# Editing a nanobody against a DUF3168 domain-containing protein

The starting design is a 119-residue nanobody that rests against helices and loops of a bacterial DUF3168 domain-containing protein. The structures here are computed rather than measured, so read every effect on binding as a prediction.

Target: MSPQQELFSQFRVALEKAFPDRVYDGDLPPEDTPYPFIYIGNTQDSASYQVKGGFFGRVNITIHAWTNNIRARGDFSSLLFGIRRIAQSIDASPSYGWCMSGGDEDILPDDTTSEPLMHGLVNCEYKYWRK

Starting binder: QVQLVESGGGLVQPGGSLRLSCAASGSIFDDFAVGWYRQAPGEQRESVASMLLGIFEIYADSVKGRFTISRDNAKNTVALQMNSLKPEDTAVYYCHAYDVARNNGPDYWGQGTQVTVSS

The predicted pose of the binder on its target:
């Protein structure tokens, strides 16, 4: 299975366990979905390197979260930190080993909806190799 | 390995209060998502309240403002204070813990404690 798909699957399982009934992917969830919720966003597999004895590459994945509690930025920052802890824990999938090599977090206002929201991003960068 | 034991369930009248407690055999705060689920007969198990890394609290909309999750590090317990109880809160309540620092780590579940809200 592709590196992107295996990483996505590991993230999905871990996030669902940590944030039960709050994790979505594919299409955005319905408008009546409870806040906060987490959305597993885009993946990008870039640059493949041949190394002695294996395959080496890099995958970026973005995890999104939304909250309507726009006056509780500190609480929302703790949610994003929890997502980053989960990201750091991912070190293996069926076909690949993984090492988180970078990432960042950001909180943005979201005025594209009828109610004000905060939109959190956890950007995660991994290196991978074939096991 | 973590073992979880719930206590504090019982029969209560509508509008009453109960406090559930979950005792753990190991530290469950700094690297865990810990929380409470409930299951009514014929229903799927649902999350009620959770505490991520001992810091961030999430509540189901149906219990927000009425239920409070809290921790006691000295006793290694997590509690659920349930106020203004309604008949629809009737369920078996389960303590759950998940180690967020371990890839594919196991979930840990208690055996459950019955909460019944009836006149």
């Amino acid at each position: 299975m592709s590196p992107q798909q295996e990483l996505f699957s590991q993230f999905r399982v871990a996030l669902e366990k940590a944030f039960p009934d709050r994790v979505y992917d594919g299409d955005l969830p319905p408008e009546d979905t409870p806040y906060p919720f987490i959305y597993i966003g885009n993946t990008q597999d870039s640059a493949s390197y041949q190394v002695k004895g294996g395959f080496f590459g890099r995958v970026n994945i973005t995890i999104h979260a939304w909250t309507n509690n726009i006056r509780a930025r500190g609480d929302f920052s703790s949610l994003l930190f929890g997502i980053r802890r989960i990201a750091q824990s991912i070190d293996a999938s069926p076909s690949y080993g993984w090492c988180m090599s970078g990432g960042d977090e950001d909180i943005l206002p979201d005025d594209t909806t009828s109610e004000p929201l905060m939109h959190g991003l956890v950007n995660c960068e991994y290196k991978y190799w074939r096991k | 390995q973590v073992q979880l034991v719930e206590s504090g369930g019982g029969l209560v009248q509508p509008g009453g209060s109960l406090r559930l407690s979950c005792a753990a055999s190991g530290s469950i705060f700094d690297d865990f998502a810990v929380g409470w689920y409930r299951q009514a007969p014929g229903e799927q198990r649902e999350s009620v309240a959770s505490m991520l890394l001992g810091i961030f609290e999430i509540y189901a909309d149906s219990v927000k403002g009425r239920f409070t999750i809290s921790r006691d590090n000295a006793k290694n317990t997590v509690a659920l204070q349930m106020n203004s109880l309604k008949p629809e809160d009737t369920a078996v309540y389960y303590c759950h813990a998940y180690d967020v620092a371990r890839n594919n780590g196991p979930d840990y579940w208690g055996q459950g404690t019955q909460v019944t809200v009836s006149s």

Positions run sequentially along each chain, without antibody numbering. The binder's CDR2 loop sets L52, L53, F56 and I58 against a largely hydrophobic target patch around F19, L79 and F81. In CDR3, Y98 lies on the target's A14, K17 and A18, while N103 hydrogen-bonds to a target loop.

## I to L at position 58, Y to E at position 98

Do these edits make the nanobody a weaker binder? Yes, it is predicted to be far weaker. In the baseline, I58 touches target F19 and R22, and Y98 covers the neighboring helix. The edited design finds no reliable pose, so contacts cannot tell us which edit is responsible. The baseline stays.

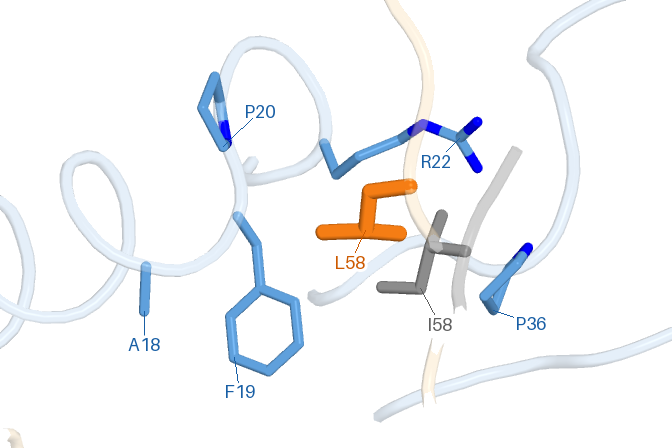
I to L at position 58 near target F19, R22 and P36, with the old side chain gray, the new one orange and the target blue. In every panel, a dashed line is a polar contact in that particular model; some don't hold up in repeat predictions, and the text doesn't count them.

## I to T at position 55, R to I at position 102

Suppose both edits are present: does the binder get poorer? No, it is predicted to get better, and this becomes the baseline. Position 55 in CDR2 grazes target S78 before and after, while position 102 in CDR3 gives up a marginal touch on target S89.

Elsewhere, binder F56 reaches target F19 and binder D61 forms a salt bridge with target R22, though some packing around target A18 and P20 is lost. The edited residues' own contacts don't explain the gain.

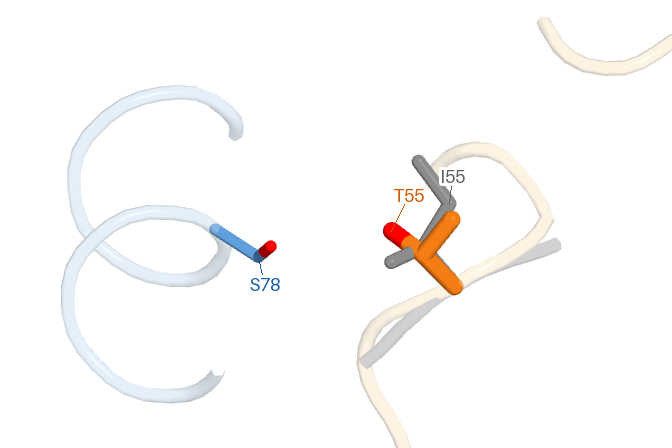
I to T at position 55 beside target S78.

## D to Y at position 31, Y to V at position 98

Is this design worse at binding than the baseline? Yes, it is modeled as worse. In CDR1, Y31 leans on target R85, which the baseline's D31 only brushes. V98 still touches target K17 but lacks tyrosine's hydrogen bond to the target's A18 backbone. Binder D61 also loses its salt bridge. Either loss could matter, and neither edit is kept.

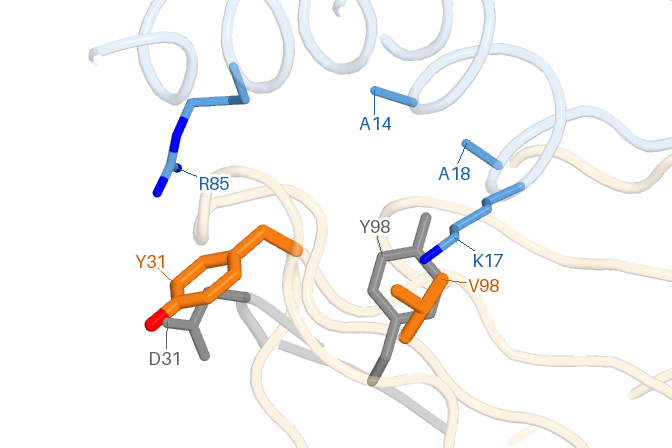
Y to V at position 98 and D to Y at position 31, with target K17, A18 and R85.

## Y to E at position 98

With this edit alone, how does the binder fare? Likely far worse than the baseline, with no dependable pose predicted. Tyrosine lies along target K17 and donates a hydrogen bond to the target's A18 backbone. Glutamate might seem a natural partner for lysine, but it offers neither the ring nor the donor, and burying its charge is probably costly.

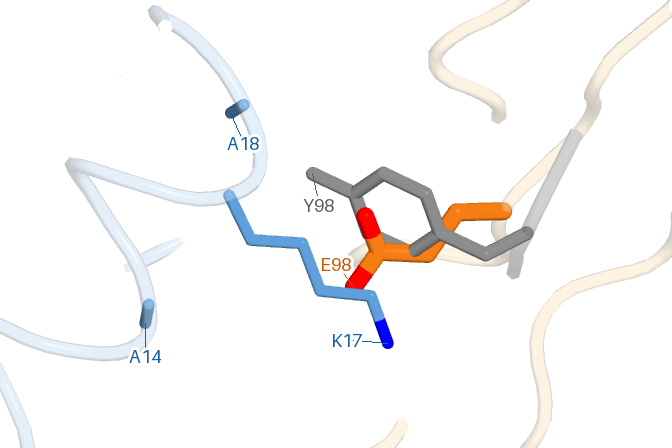
Y to E at position 98 beside target A14, K17 and A18.

## F to A at position 56, N to P at position 103

Might this pair weaken the binder? Yes, weaker binding is expected. F56 touches target F19, D75 and L79, while the small alanine reaches only L79. N103 rests on target I90 and hydrogen-bonds to D91 and the A92 backbone; proline's side chain cannot make those bonds and sits against target S89 instead. Both edits plausibly contribute, and both are dropped.

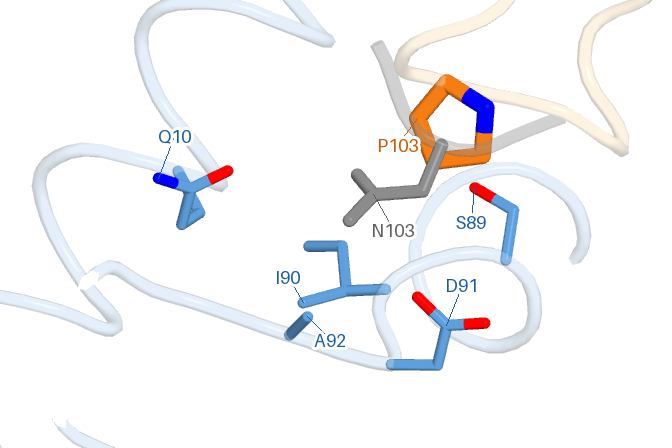
N to P at position 103 near target S89, I90, D91 and A92.

## I to L at position 58

Suppose only this edit is made: is the binder poorer for it? No, it is predicted to be better, and the edit joins the baseline. Leucine keeps isoleucine's contacts with target F19 and R22 and adds P36. The two side chains are the same size but branch differently, so the gain probably reflects fit. Binder K64 also stops crowding the like-charged target R22, though it loses a hydrogen bond to the target's Y35 backbone.

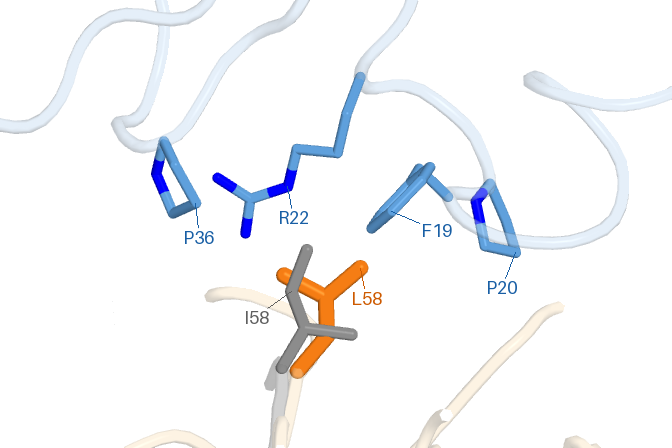
I to L at position 58 among target F19, P20, R22 and P36.

## L to F at position 52, F to L at position 56

Is this swap worse at binding than the baseline? Yes, the prediction is much worse. F52 keeps leucine's contacts with target F19 and G82 and adds A18, but L56 loses target F19 and S78, holding only L79. Binder L53 also leaves target F81. Moving the ring within CDR2 seems to upset the loop's fit.

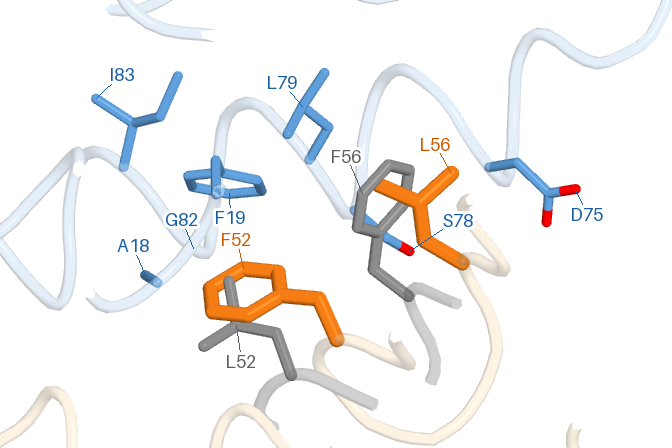
L to F at position 52 and F to L at position 56, with target A18, F19, L79 and G82.

## F to L at position 56

How does the binder fare carrying just this edit? It is expected to bind worse than the baseline. Leucine keeps target L79 and picks up D75, but loses F19 and S78, suggesting that phenylalanine spans this patch better. The setback is smaller than with the swap, so F52 probably adds harm in that pairing.

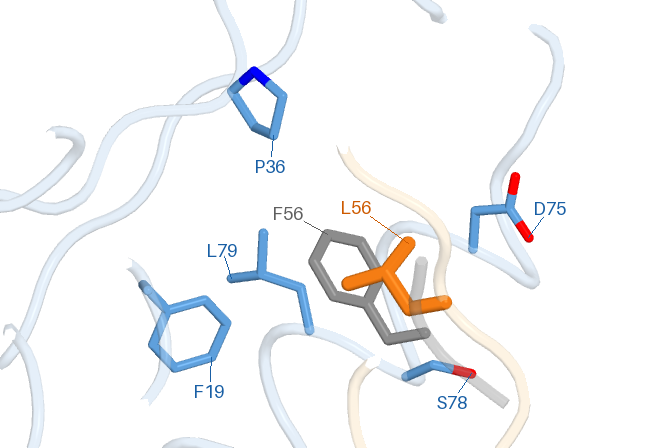
F to L at position 56 near target F19, D75, S78 and L79.

## F to D at position 29, D to N at position 99

Do these edits make for a weaker binder? Yes, the computed binding is weaker. Neither position 29 in CDR1 nor position 99 in CDR3 holds a lasting target contact, before or after, so direct contacts offer no explanation. The effect may be indirect: binder L53 leaves target R85, and binder Y98 loses its hydrogen bond.

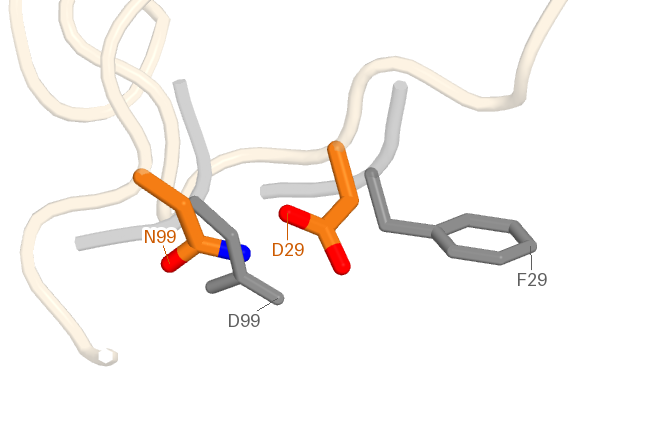
F to D at position 29 and D to N at position 99, with no target residue near enough to draw.

## F to D at position 29, F to L at position 56

Suppose these two are combined: does binding suffer? Yes, it is predicted to be poorer. D29, like F29, makes no stable target contact. L56 retains target S78 and L79 and adds D75, but again misses F19. Leucine alone is already unfavorable here, and D29 does not rescue it.

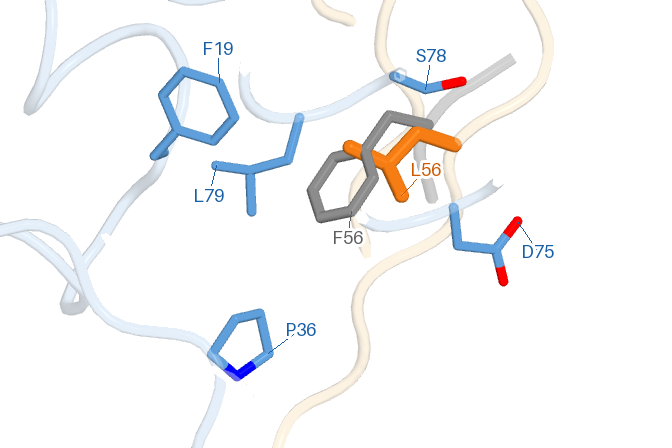
F to L at position 56 with target F19, P36, D75, S78 and L79.

## F to L at position 56, E to R at position 57

Does this design bind worse than the baseline? Yes, it is modeled as worse. Position 57 never settles against the target with either charge, while L56 keeps target L79 but loses F19 and S78. The leucine could account for the result by itself.

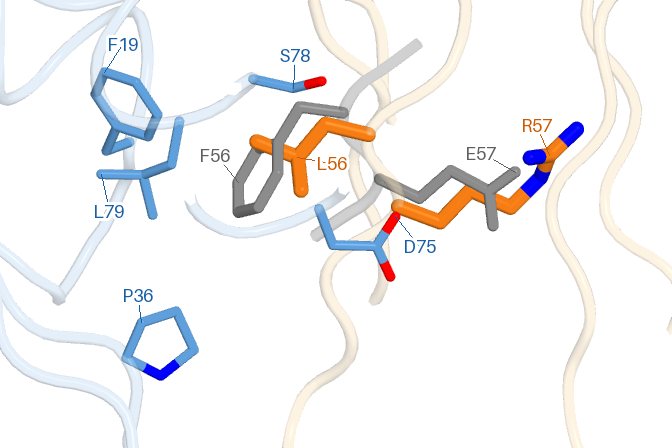
F to L at position 56 and E to R at position 57, with target F19, S78 and L79.

## F to I at position 56, L to Q at position 58

With this pair, how does the binder compare with the baseline? It is predicted to fare far worse. I56 holds target S78 and L79 but loses F19. Q58 keeps target F19 but loses R22 and P36. A polar amide probably suits that site poorly, though the two effects cannot be separated.

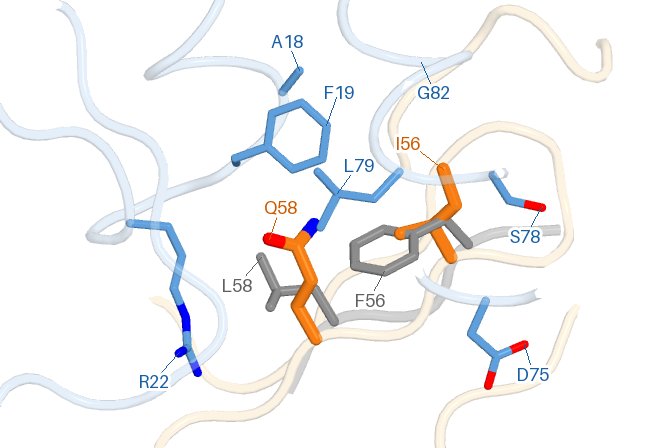
F to I at position 56 and L to Q at position 58, with target F19, R22, S78 and L79.

## T to N at position 55, F to Y at position 56

Might these edits weaken binding? Yes, and the predicted drop is large. N55 loses threonine's light touch on target S78. Y56 keeps target L79 but trades F19 and S78 for P36 and D75. The added hydroxyl may displace the ring, or asparagine may alter the loop; an aromatic residue at 56 apparently does not guarantee the fit.

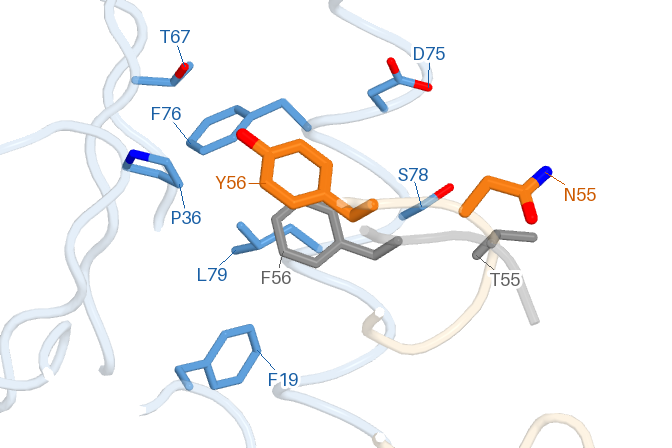
F to Y at position 56 and T to N at position 55, with target F19, P36, D75, S78 and L79.

## L to M at position 53, F to V at position 56

Suppose the binder carries both: is it poorer? Yes, poorer binding is expected. M53 keeps leucine's contacts with target F81 and R85 and adds G82. The short V56 touches target S78 and L79 but no longer F19, a loss that methionine seemingly cannot offset.

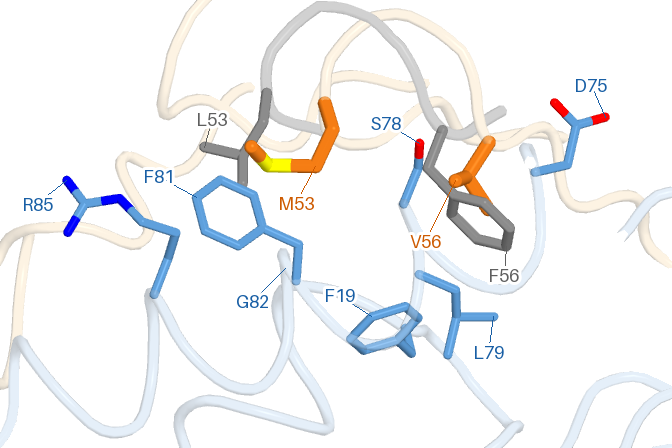
F to V at position 56 and L to M at position 53, with target F19, L79, F81 and R85.

## F to D at position 56, N to V at position 103

Is this design a worse binder than the baseline? Yes, it is computed to be far worse. D56 loses target F19 and S78 and puts a charge against hydrophobic L79. V103 touches target S89 and I90 but forfeits the hydrogen bonds to D91 and A92. Both sites probably get chemistry that suits them poorly.

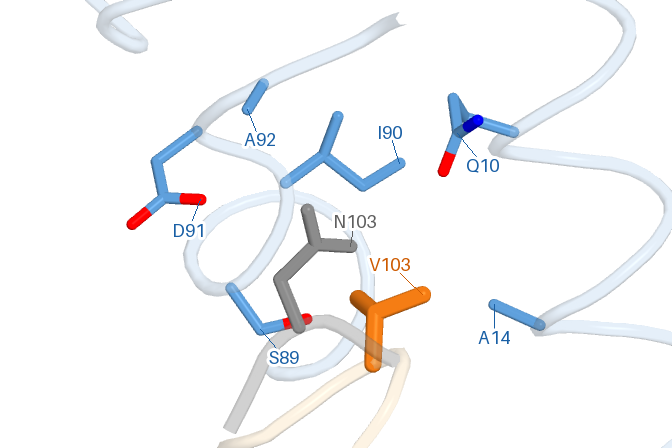
N to V at position 103 near target S89, I90, D91 and A92.

## The resulting design

The best design carries I to T at position 55, I to L at position 58 and R to I at position 102. It is predicted to bind far better than the start, with a confidently modeled interface.

Final binder: QVQLVESGGGLVQPGGSLRLSCAASGSIFDDFAVGWYRQAPGEQRESVASMLLGTFELYADSVKGRFTISRDNAKNTVALQMNSLKPEDTAVYYCHAYDVAINNGPDYWGQGTQVTVSS

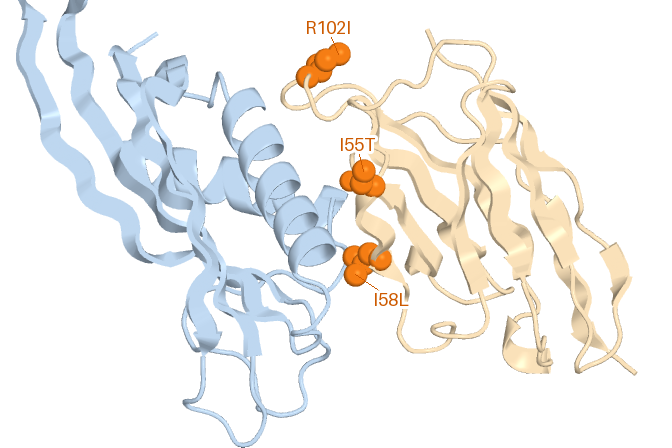
The final complex, with the target pale blue, the binder pale orange and the changed side chains as orange spheres.

## What this target wants

The predictions favor a closely fitted hydrophobic CDR2. Leucines at 52 and 53 cover the area around target F81 and G82, phenylalanine at 56 bridges target F19 and L79, and leucine at 58 reaches target P36. Every replacement at 56 loses the F19 contact, though only leucine is tested alone. T55 and I102 are favored as a pair, for unclear reasons.

Around that core, the models favor specific polar partners: tyrosine at 98 for target K17 and A18, asparagine at 103 for target D91 and A92, and aspartates at 31, 61 and 107 for target R85, R22 and K17, respectively.

They argue most directly against glutamate at 98 and leucine at 56. Paired edits also suggest avoiding extra bulk at 52, a polar side chain at 58, and residues at 103 whose side chains cannot hydrogen-bond.